A single leucine, presented by a loop, stood out on the surface of chorismate lyase from Pseudoalteromonas. The starting design, a 70-residue minibinder, surrounded it with hydrophobic side chains and laid its second helix across the neighbouring strands and helix. All structures and binding effects described here were computed and would need testing in the laboratory.

Target sequence: MIVLKHPLSIDFSWQSSLSELSVPAALKPVLSDTGSLTERLKQKSADFKVVVLNEQPITAKLWGETAHDYICREVLLYCDEVVQVYAQSWISIPACEKGVEQLGDTPLGEVLFQNELWQRSELEMAEVESREELAQLLKRSDITRMPIFARRRIFSQSEAHVMVCEVFLPEVLDAA

Starting binder: MNYDFSKLSGRNPKIGGAMIALLIIAERRGMSEEEFLDLVDERIAKFDPATRREWREDFREAYREFKAEQ

The predicted pose of the binder on its target:
Amino acid sequence: MIVLKHPLSIDFSWQSSLSELSVPAALKPVLSDTGSLTERLKQKSADFKVVVLNEQPITAKLWGETAHDYICREVLLYCDEVVQVYAQSWISIPACEKGVEQLGDTPLGEVLFQNELWQRSELEMAEVESREELAQLLKRSDITRMPIFARRRIFSQSEAHVMVCEVFLPEVLDAA
Amino acid sequence: MNYDFSKLSGRNPKIGGAMIALLIIAERRGMSEEEFLDLVDERIAKFDPATRREWREDFREAYREFKAEQ
């Protein structure tokens, strides 16, 4: 057992195409869906819930050649009490100045997808390389014995940007 | 930035991330308490009056604690 450090590592081999990943056919539409994941999960469930694991300021080099200050938020997304997704959002301070800070129950996706001023990068996908940390976080040893996949995307508006990374657990494929 | 935000954000989990973000903005802009609370009022305007009153006080206390440790 290791001491978990937050946020969990997402330093994976990110790719812009699914062709190099052995992704199950059923998961491909989920990974490649350019729309709101929150909306997709709400549509398949009676009770959608976000659980915040951690929020912290971090200086990092995620965009361009310079370091930026972010609020990094880790969450678990549940459908009907079953965890579907582990996600990280990295919200730059200029994005916070534009009102992209999470207050109450307002999902980040509603802010970003409702506003055409936010440009969206192409999705990148990866096989998760930190399965031990994720398994320990979720108290689920089965995670270490199966391939787990993630996607990430950057939303930008002038100097403001938000990076969202979503790690999909096998239950994301469960029917409602 | 070495301030321990966990003691502020843990007071009200519904506003923890926003509390961190708005305090950093206030520090960068040199905002007075009054200017900070004007920003807060703008960001919480869509919530019901009781929620706005409660959260505004939480933000004020956080600002004062943050400034006292500067």

The leucine was the target's Leu103. Every replacement was made in the binder, on the running best, and was discarded unless described as kept.

## Step 1: Positions 9, 10, 14 and 58

Ser9Thr and Gly10Glu in helix 1 were combined with Lys14Arg in the following loop and Asp58Leu in helix 4. Only Lys14 had engaged the target, through a backbone hydrogen bond with Gly104 and a salt bridge with Asp105. The variant came out ahead in the prediction, and all four replacements were kept. Thr9 now rested against the target's Glu55, while Arg14 retained the backbone bond without the salt bridge. Threonine's extra methyl group may have helped, although no replacement was tested alone.

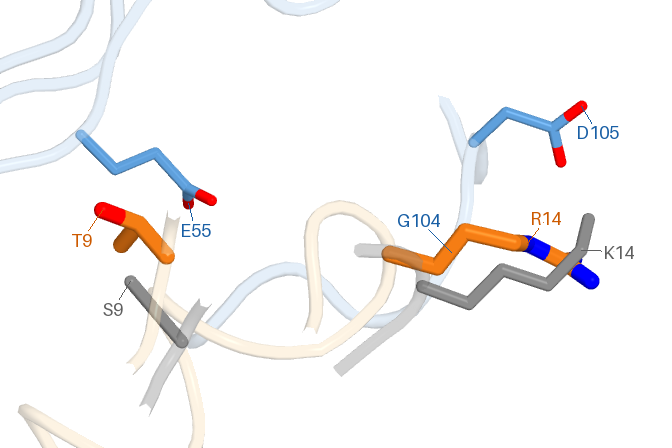
Lys14Arg and Ser9Thr near the target's Glu55, Gly104 and Asp105, with old side chains in gray, new ones in orange and target residues in blue. Only one of the repeated predictions is pictured each time, with dashes for its possible hydrogen bonds; the discussion ignores those that don't recur across predictions.

## Step 2: Positions 14, 17, 18 and 28

This step made Arg14Tyr, Gly17Met, Ala18Lys and Arg28Tyr. On the target, Arg14 had bonded to Gly104 and Gly17 to Glu55, Ala18 had touched Glu101 and Leu103, and Arg28 had paired with Asp69 beside Ile93. Predicted binding fell sharply. The binder could not be placed reliably, so the cause was uncertain, but crowding at positions 17 and 18 and the removal of a salt bridge were both plausible.

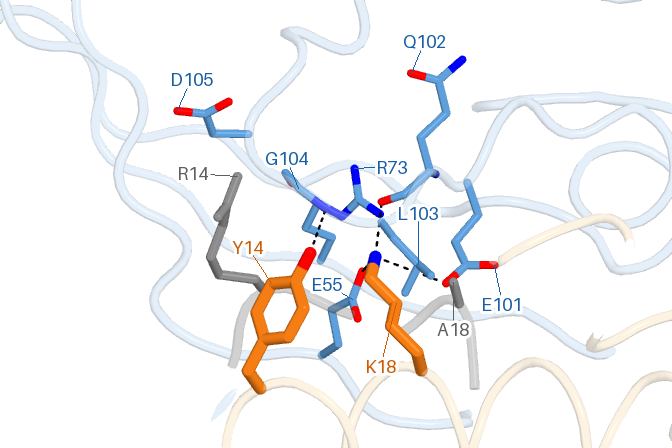
Ala18Lys and Arg14Tyr beside the target's Glu55, Arg73 and the loop from Glu101 to Asp105.

## Step 3: Positions 5, 15, 21 and 29

Phe5Asp, Ile15Asp, Ala21Phe and Arg29Lys came together. Phe5 had lain against the target's Pro57, Ile15 against Leu103, and Ala21 against Ile71 and Cys96, while Arg29 had paired with Glu97. The variant finished far behind in the prediction, with no trustworthy docking arrangement. Putting charges into hydrophobic contacts, or a ring into an alanine's space, could each have contributed.

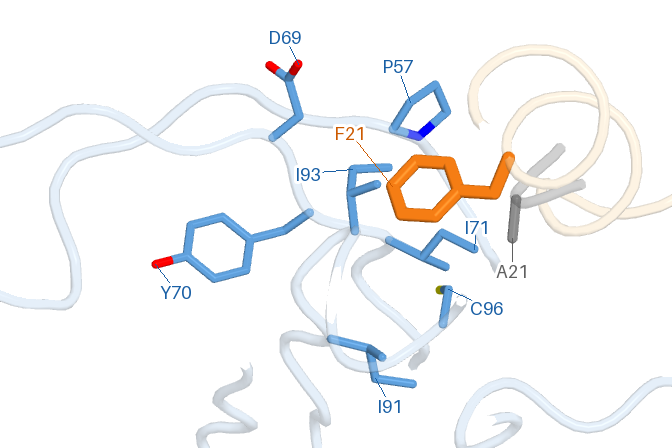
Ala21Phe among target residues including Ile71, Ile93 and Cys96.

## Step 4: Position 29

Arg29Ser shortened the helix 2 side chain that formed a salt bridge with the target's Glu97. It was predicted to diminish binding. Ser29 made no lasting contact, and the binder's Arg28 and Arg43 no longer nestled against the target's Ile93 and Glu101, respectively. A long, positive side chain probably helped secure this edge of the interface.

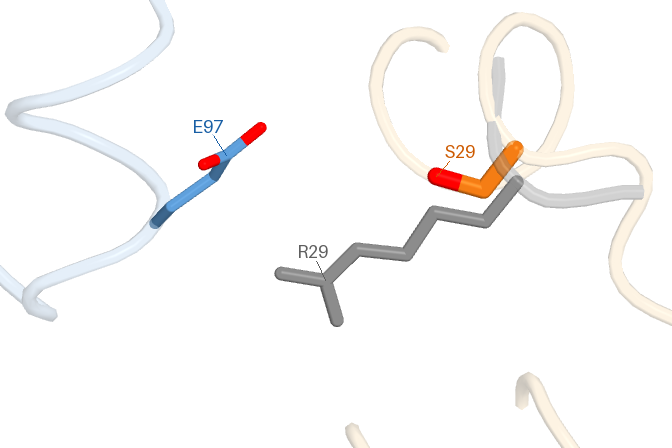
Arg29Ser opposite the target's Glu97.

## Step 5: Position 43

Arg43Leu altered helix 3, where the arginine had hydrogen bonded to the backbone of the target's Cys96 and Glu97, touched Gly99 and formed a salt bridge with Glu101. The prediction put this variant far behind. Leu43 reached the target's Leu103 instead, and the binder's Ala18, Ile25 and Phe59 each lost a contact. Hydrophobic packing apparently could not substitute for a guanidinium group serving both backbone carbonyls and a carboxylate.

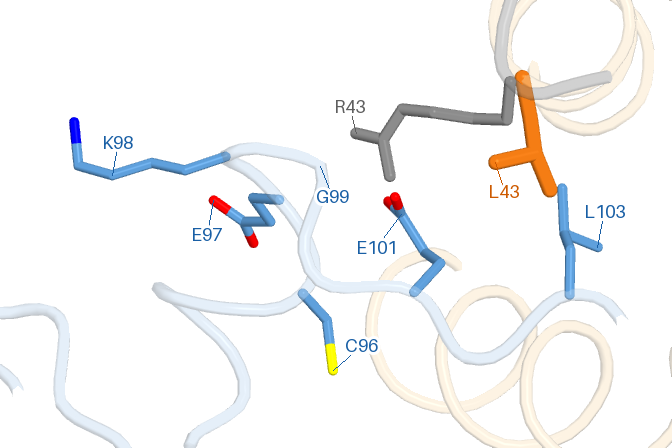
Arg43Leu near the target's Cys96, Glu97, Gly99, Glu101 and Leu103.

## Step 6: Position 49

Pro49Ala changed a helix 4 residue that had no persistent contact with the target. Predicted binding was essentially unchanged, and the running best stayed in place. Alanine also remained clear of the target, suggesting that the interface did not depend on this proline.

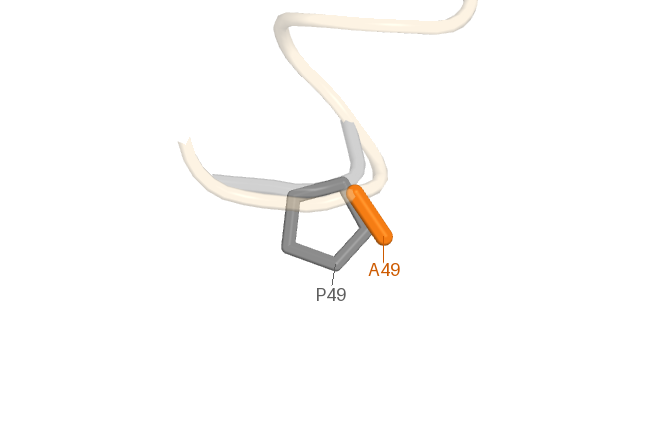
Pro49Ala, with no target residue close enough to be drawn.

## Step 7: Positions 17 and 29

Gly17Lys and Arg29Asp both lay in helix 2. Gly17's backbone had bonded to the target's Glu55, and Arg29 had paired with Glu97. Together they were predicted to diminish binding greatly, and no dependable complex emerged. Lysine may have lacked room, and aspartate would be expected to repel Glu97, but these effects could not be separated.

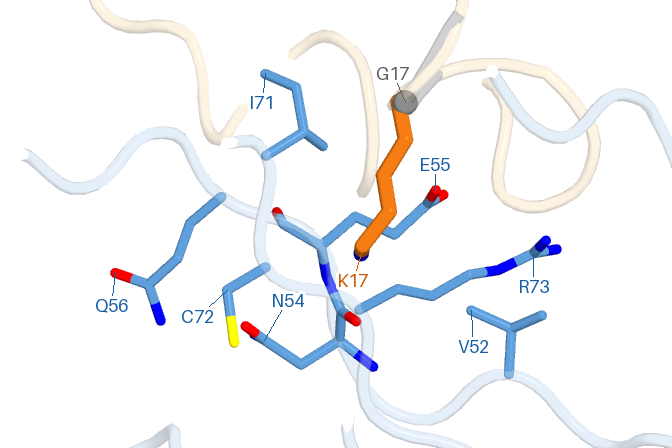
Gly17Lys, laid onto the earlier design's pose, near target residues including Val52, Glu55, Ile71 and Arg73.

## Step 8: Position 18

Ala18Ser added a hydroxyl to a helix 2 residue tucked against the target's Glu101 and Leu103. It came out behind in the prediction. Ser18 still met Leu103 and gained a hydrogen bond to the backbone of the target's Gln102, but both it and the binder's Arg43 lost their packing against Glu101. The new bond may not have repaid the cost of burying a polar group.

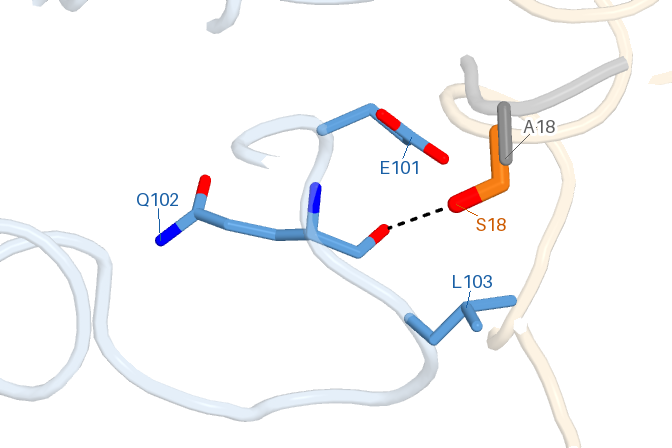
Ala18Ser beside the target's Glu101, Gln102 and Leu103.

## Step 9: Positions 14, 15, 44 and 46

The replacements were Arg14Leu, Ile15Met, Ile44Met and Lys46His. Arg14 had bonded to the target's Gly104 and Ile15 had pressed against Leu103, while Ile44 and Lys46 had only grazed Leu103 and Thr106. The set was predicted to diminish binding. Leu14 preserved the backbone bond, both methionines merely brushed Leu103, and His46 stood clear. Looser packing at position 15 was one possible cause.

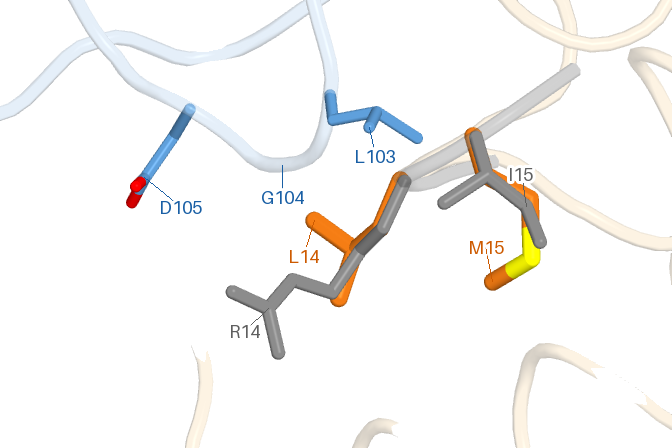
Arg14Leu and Ile15Met beside the target's Leu103, Gly104 and Asp105.

## Step 10: Position 31

Met31Phe changed a loop residue after helix 2 that made no sustained target contact. The variant drew level in the prediction and was not retained. The ring likewise found no partner, which probably explained its lack of effect.

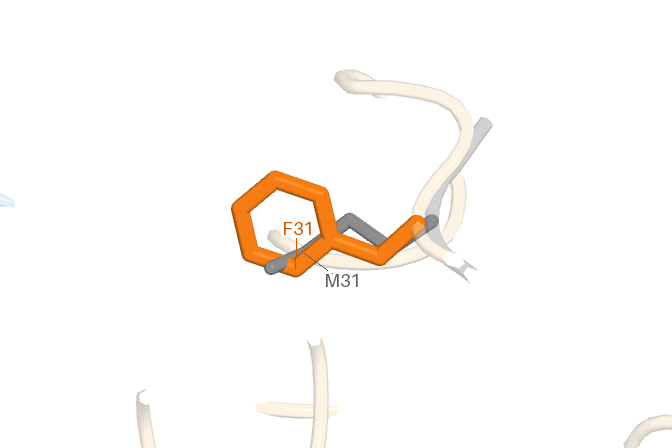
Met31Phe, with no target residue within drawing range.

## Step 11: Positions 10 and 24

Glu10Gly restored the original glycine at a position outside the interface, and Ile24Phe enlarged a helix 2 residue resting on the target's Ile93. This pair fell far behind in the prediction. Phe24 reached the target's Pro57 and Asp69 as well as Ile93, and the binder's Ile20 gained contact with Glu55, so broader contact did not mean a better fit. The ring may have strained the packing, or glycine may have destabilised helix 1.

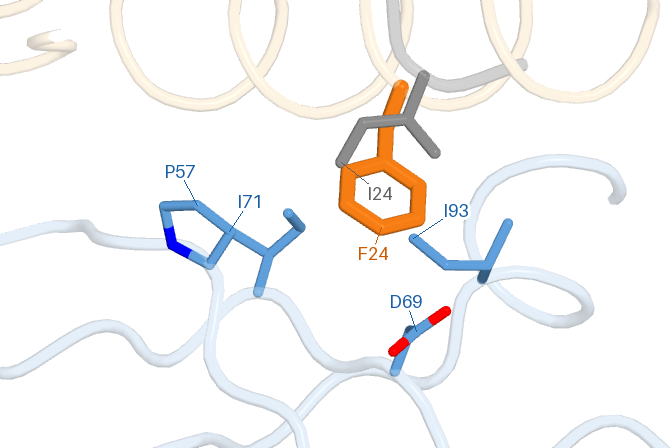
Ile24Phe among the target's Pro57, Asp69, Ile71 and Ile93.

## Step 12: Position 6

Ser6Asn lengthened a helix 1 side chain that had not engaged the target. It was predicted to boost binding and was kept. Asn6 lay against the target's Asn54 and hydrogen bonded to the backbone of Glu55. The binder's Thr9 gained contact with Val52 and a hydrogen bond to Glu55, and Arg14 paired with Asp105, although Phe59 lost touch with Leu103. The longer amide side chain seemed to fasten helix 1 to the target's strand.

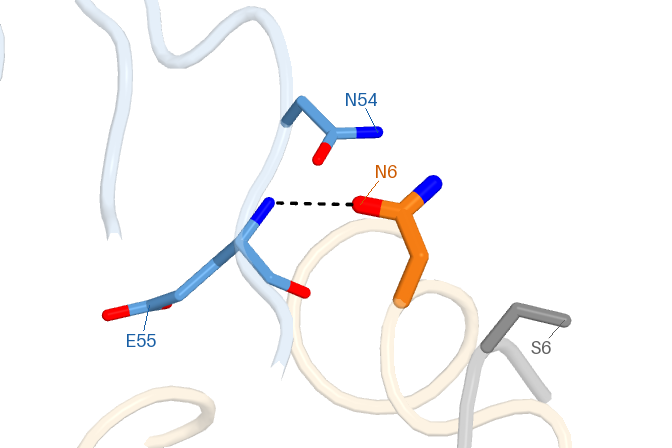
Ser6Asn beside the target's Asn54 and Glu55.

## Step 13: Position 13

Pro13Glu changed a loop residue that only skimmed the target's Arg73. Binding was predicted to diminish steeply. Glu13 lightly touched the target's Val52 and Glu55, while the binder's Asn6 lost its strand contacts and Thr9 left Val52. Proline's rigidity may have held helix 1 in position, and a new negative charge near Glu55 could have added repulsion.

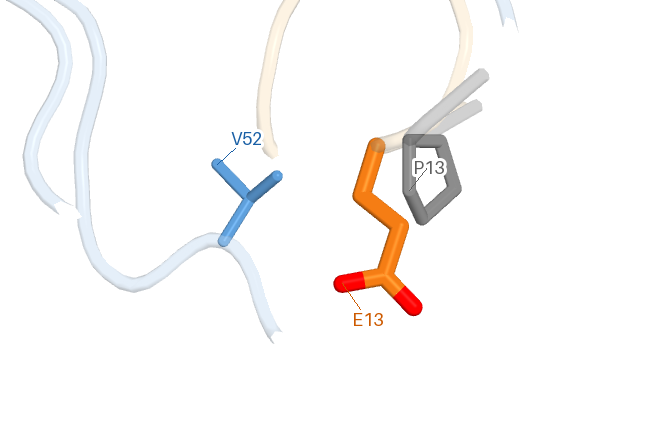
Pro13Glu near the target's Val52.

## Step 14: Positions 3 and 23

Tyr3Phe, near the amino terminus, was paired with Leu23Ile in helix 2. Neither old residue had a regular contact with the target. The pair came out ahead in the prediction, and both were kept. The new side chains also stayed off the target, but the binder's Asn6 gained a bond between its own backbone and that of the target's Glu55. Any benefit was probably indirect, perhaps through packing within the binder.

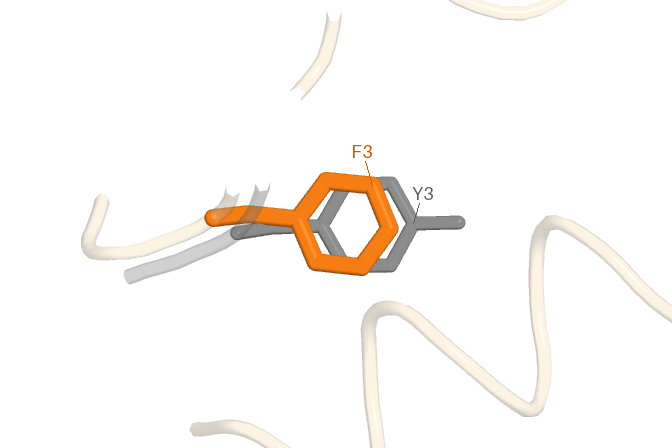
Tyr3Phe, with no target residue near enough to appear.

## Step 15: Positions 6, 9, 14 and 15

Asn6Ser, Thr9Ser and Arg14Lys restored starting residues, and Ile15Tyr accompanied them. On the target, Asn6 and Thr9 had held the strand from Val52 to Glu55, Arg14 had bound Gly104 and Asp105, and Ile15 had met Leu103. The prediction placed the combination far behind. Ser6 disengaged, Ser9 held Glu55 but not Val52, and Tyr15 scarcely reached Leu103, whereas Lys14 preserved arginine's interactions. Despite new contacts from the binder's Pro13 and Phe47, the weaker hold on the strand and Leu103 likely mattered more.

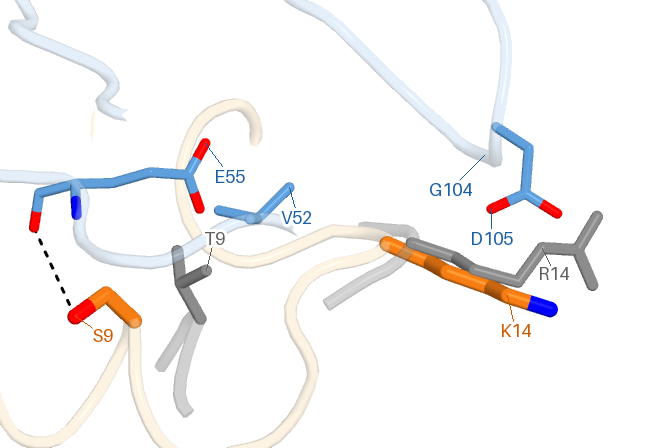
Arg14Lys and Thr9Ser with the target's Val52, Glu55, Gly104 and Asp105.

## Step 16: Position 65

Glu65Ala removed a charge from helix 4, at a position with no stable target contact. It was predicted to diminish binding substantially. Ala65 stayed off the target too, yet the binder's Asn6 lost its hold on the target's Asn54 and Glu55. The contacts did not explain how this effect arose.

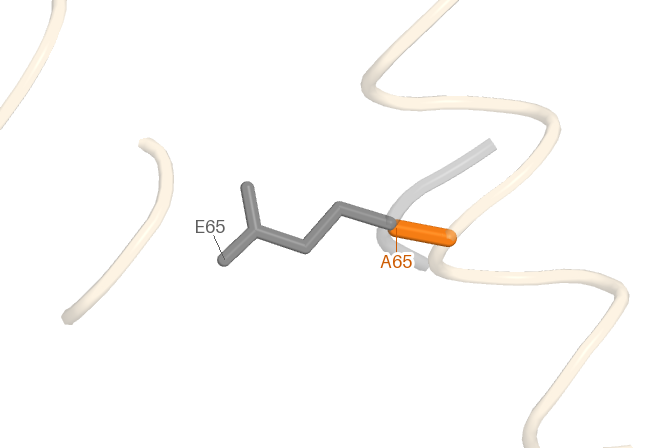
Glu65Ala, with no target residue close enough to show.

## Step 17: Positions 13 and 17

Pro13Thr was made with Gly17Ala. Pro13 had grazed the target's Arg73, and Gly17's backbone had bonded to Glu55. The variant trailed by a wide margin in the prediction. Thr13 made only glancing contacts, Ala17 kept the bond and pressed against Glu55, and Arg14 settled against the target's Asp105, but Asn6 came off the strand. Losing proline could have been enough, as step 13 suggested, although the added methyl group may also have crowded the site.

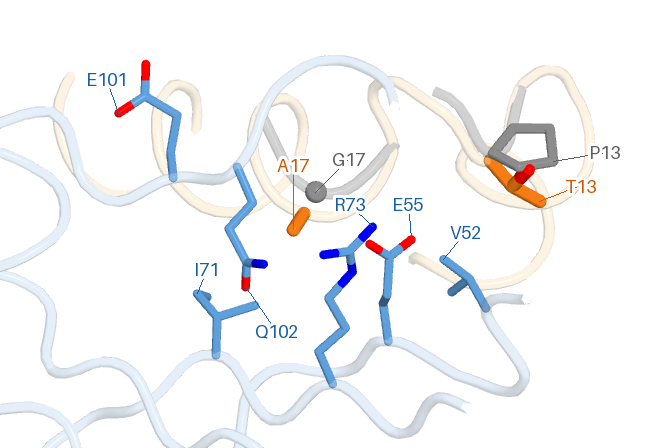
Gly17Ala and Pro13Thr near target residues including Val52, Glu55, Ile71 and Arg73.

## Step 18: Positions 15 and 43

Ile15Trp and Arg43Lys changed the residue lying against the target's Leu103 and the one linking Cys96 with Glu101. A large loss of binding was predicted. Trp15 hardly met Leu103, and Lys43 formed neither the hydrogen bond nor the salt bridge. The binder's Asn6 and Thr9 lost some strand contacts, although Asn6 gained a hydrogen bond to Asn54 and Ile25 reached Ile93. Positive charge alone seemed insufficient at position 43, but tryptophan may have shared the responsibility.

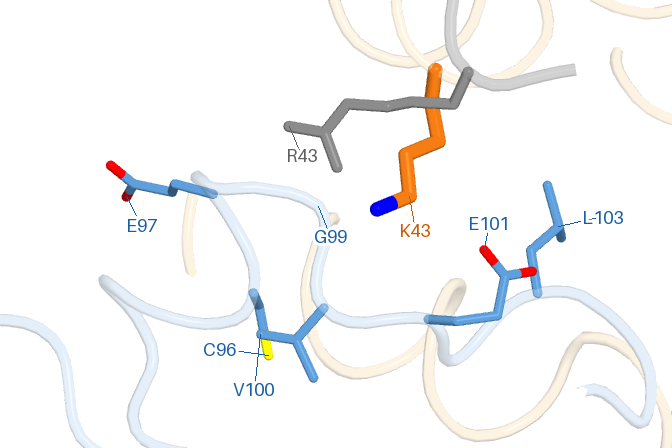
Arg43Lys near target residues including Cys96, Gly99, Glu101 and Leu103.

## The resulting design

The best design overall came from step 14 and carried Tyr3Phe, Ser6Asn, Ser9Thr, Gly10Glu, Lys14Arg, Leu23Ile and Asp58Leu. It came out far ahead of the start in the prediction, with a confidently modelled interface.

Final binder: MNFDFNKLTERNPRIGGAMIALIIIAERRGMSEEEFLDLVDERIAKFDPATRREWRELFREAYREFKAEQ

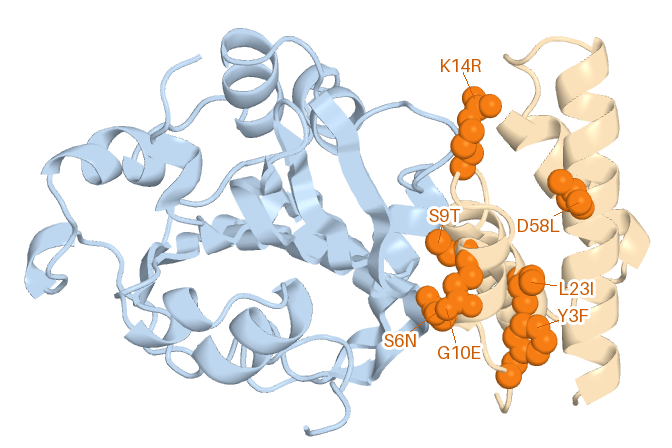
The whole final complex, with the target in pale blue, the binder in pale orange and side chains that differ from the start as orange spheres.

## What the target wanted from a binder

The predictions favored a binder that held the target's strand from Val52 to Glu55 with asparagine at position 6 and threonine at 9, supported by proline at 13. The target's Leu103 suited a hydrophobic surround of Ile15, Ala18, Phe47 and Trp55. The binder's Phe5, Ile20, Ala21, Ile24 and Ile25 covered the largely nonpolar patch of Pro57, Ile71, Ile93 and Cys96.

Around these contacts, the favored design set arginines at 14, 28, 29 and 43 against the target's Asp105, Asp69, Glu97 and Glu101. Single replacements supported those at 29 and especially 43, whereas position 14 made its Gly104 bond through the backbone with several different side chains.

The predictions argued against a hydroxyl at 18 and against losing Pro13 or Glu65, even though the latter lay away from the target. They also cautioned against enlarging Gly17, Ala21 or Ile24, or exchanging Ile15, although those changes were only ever tried alongside others.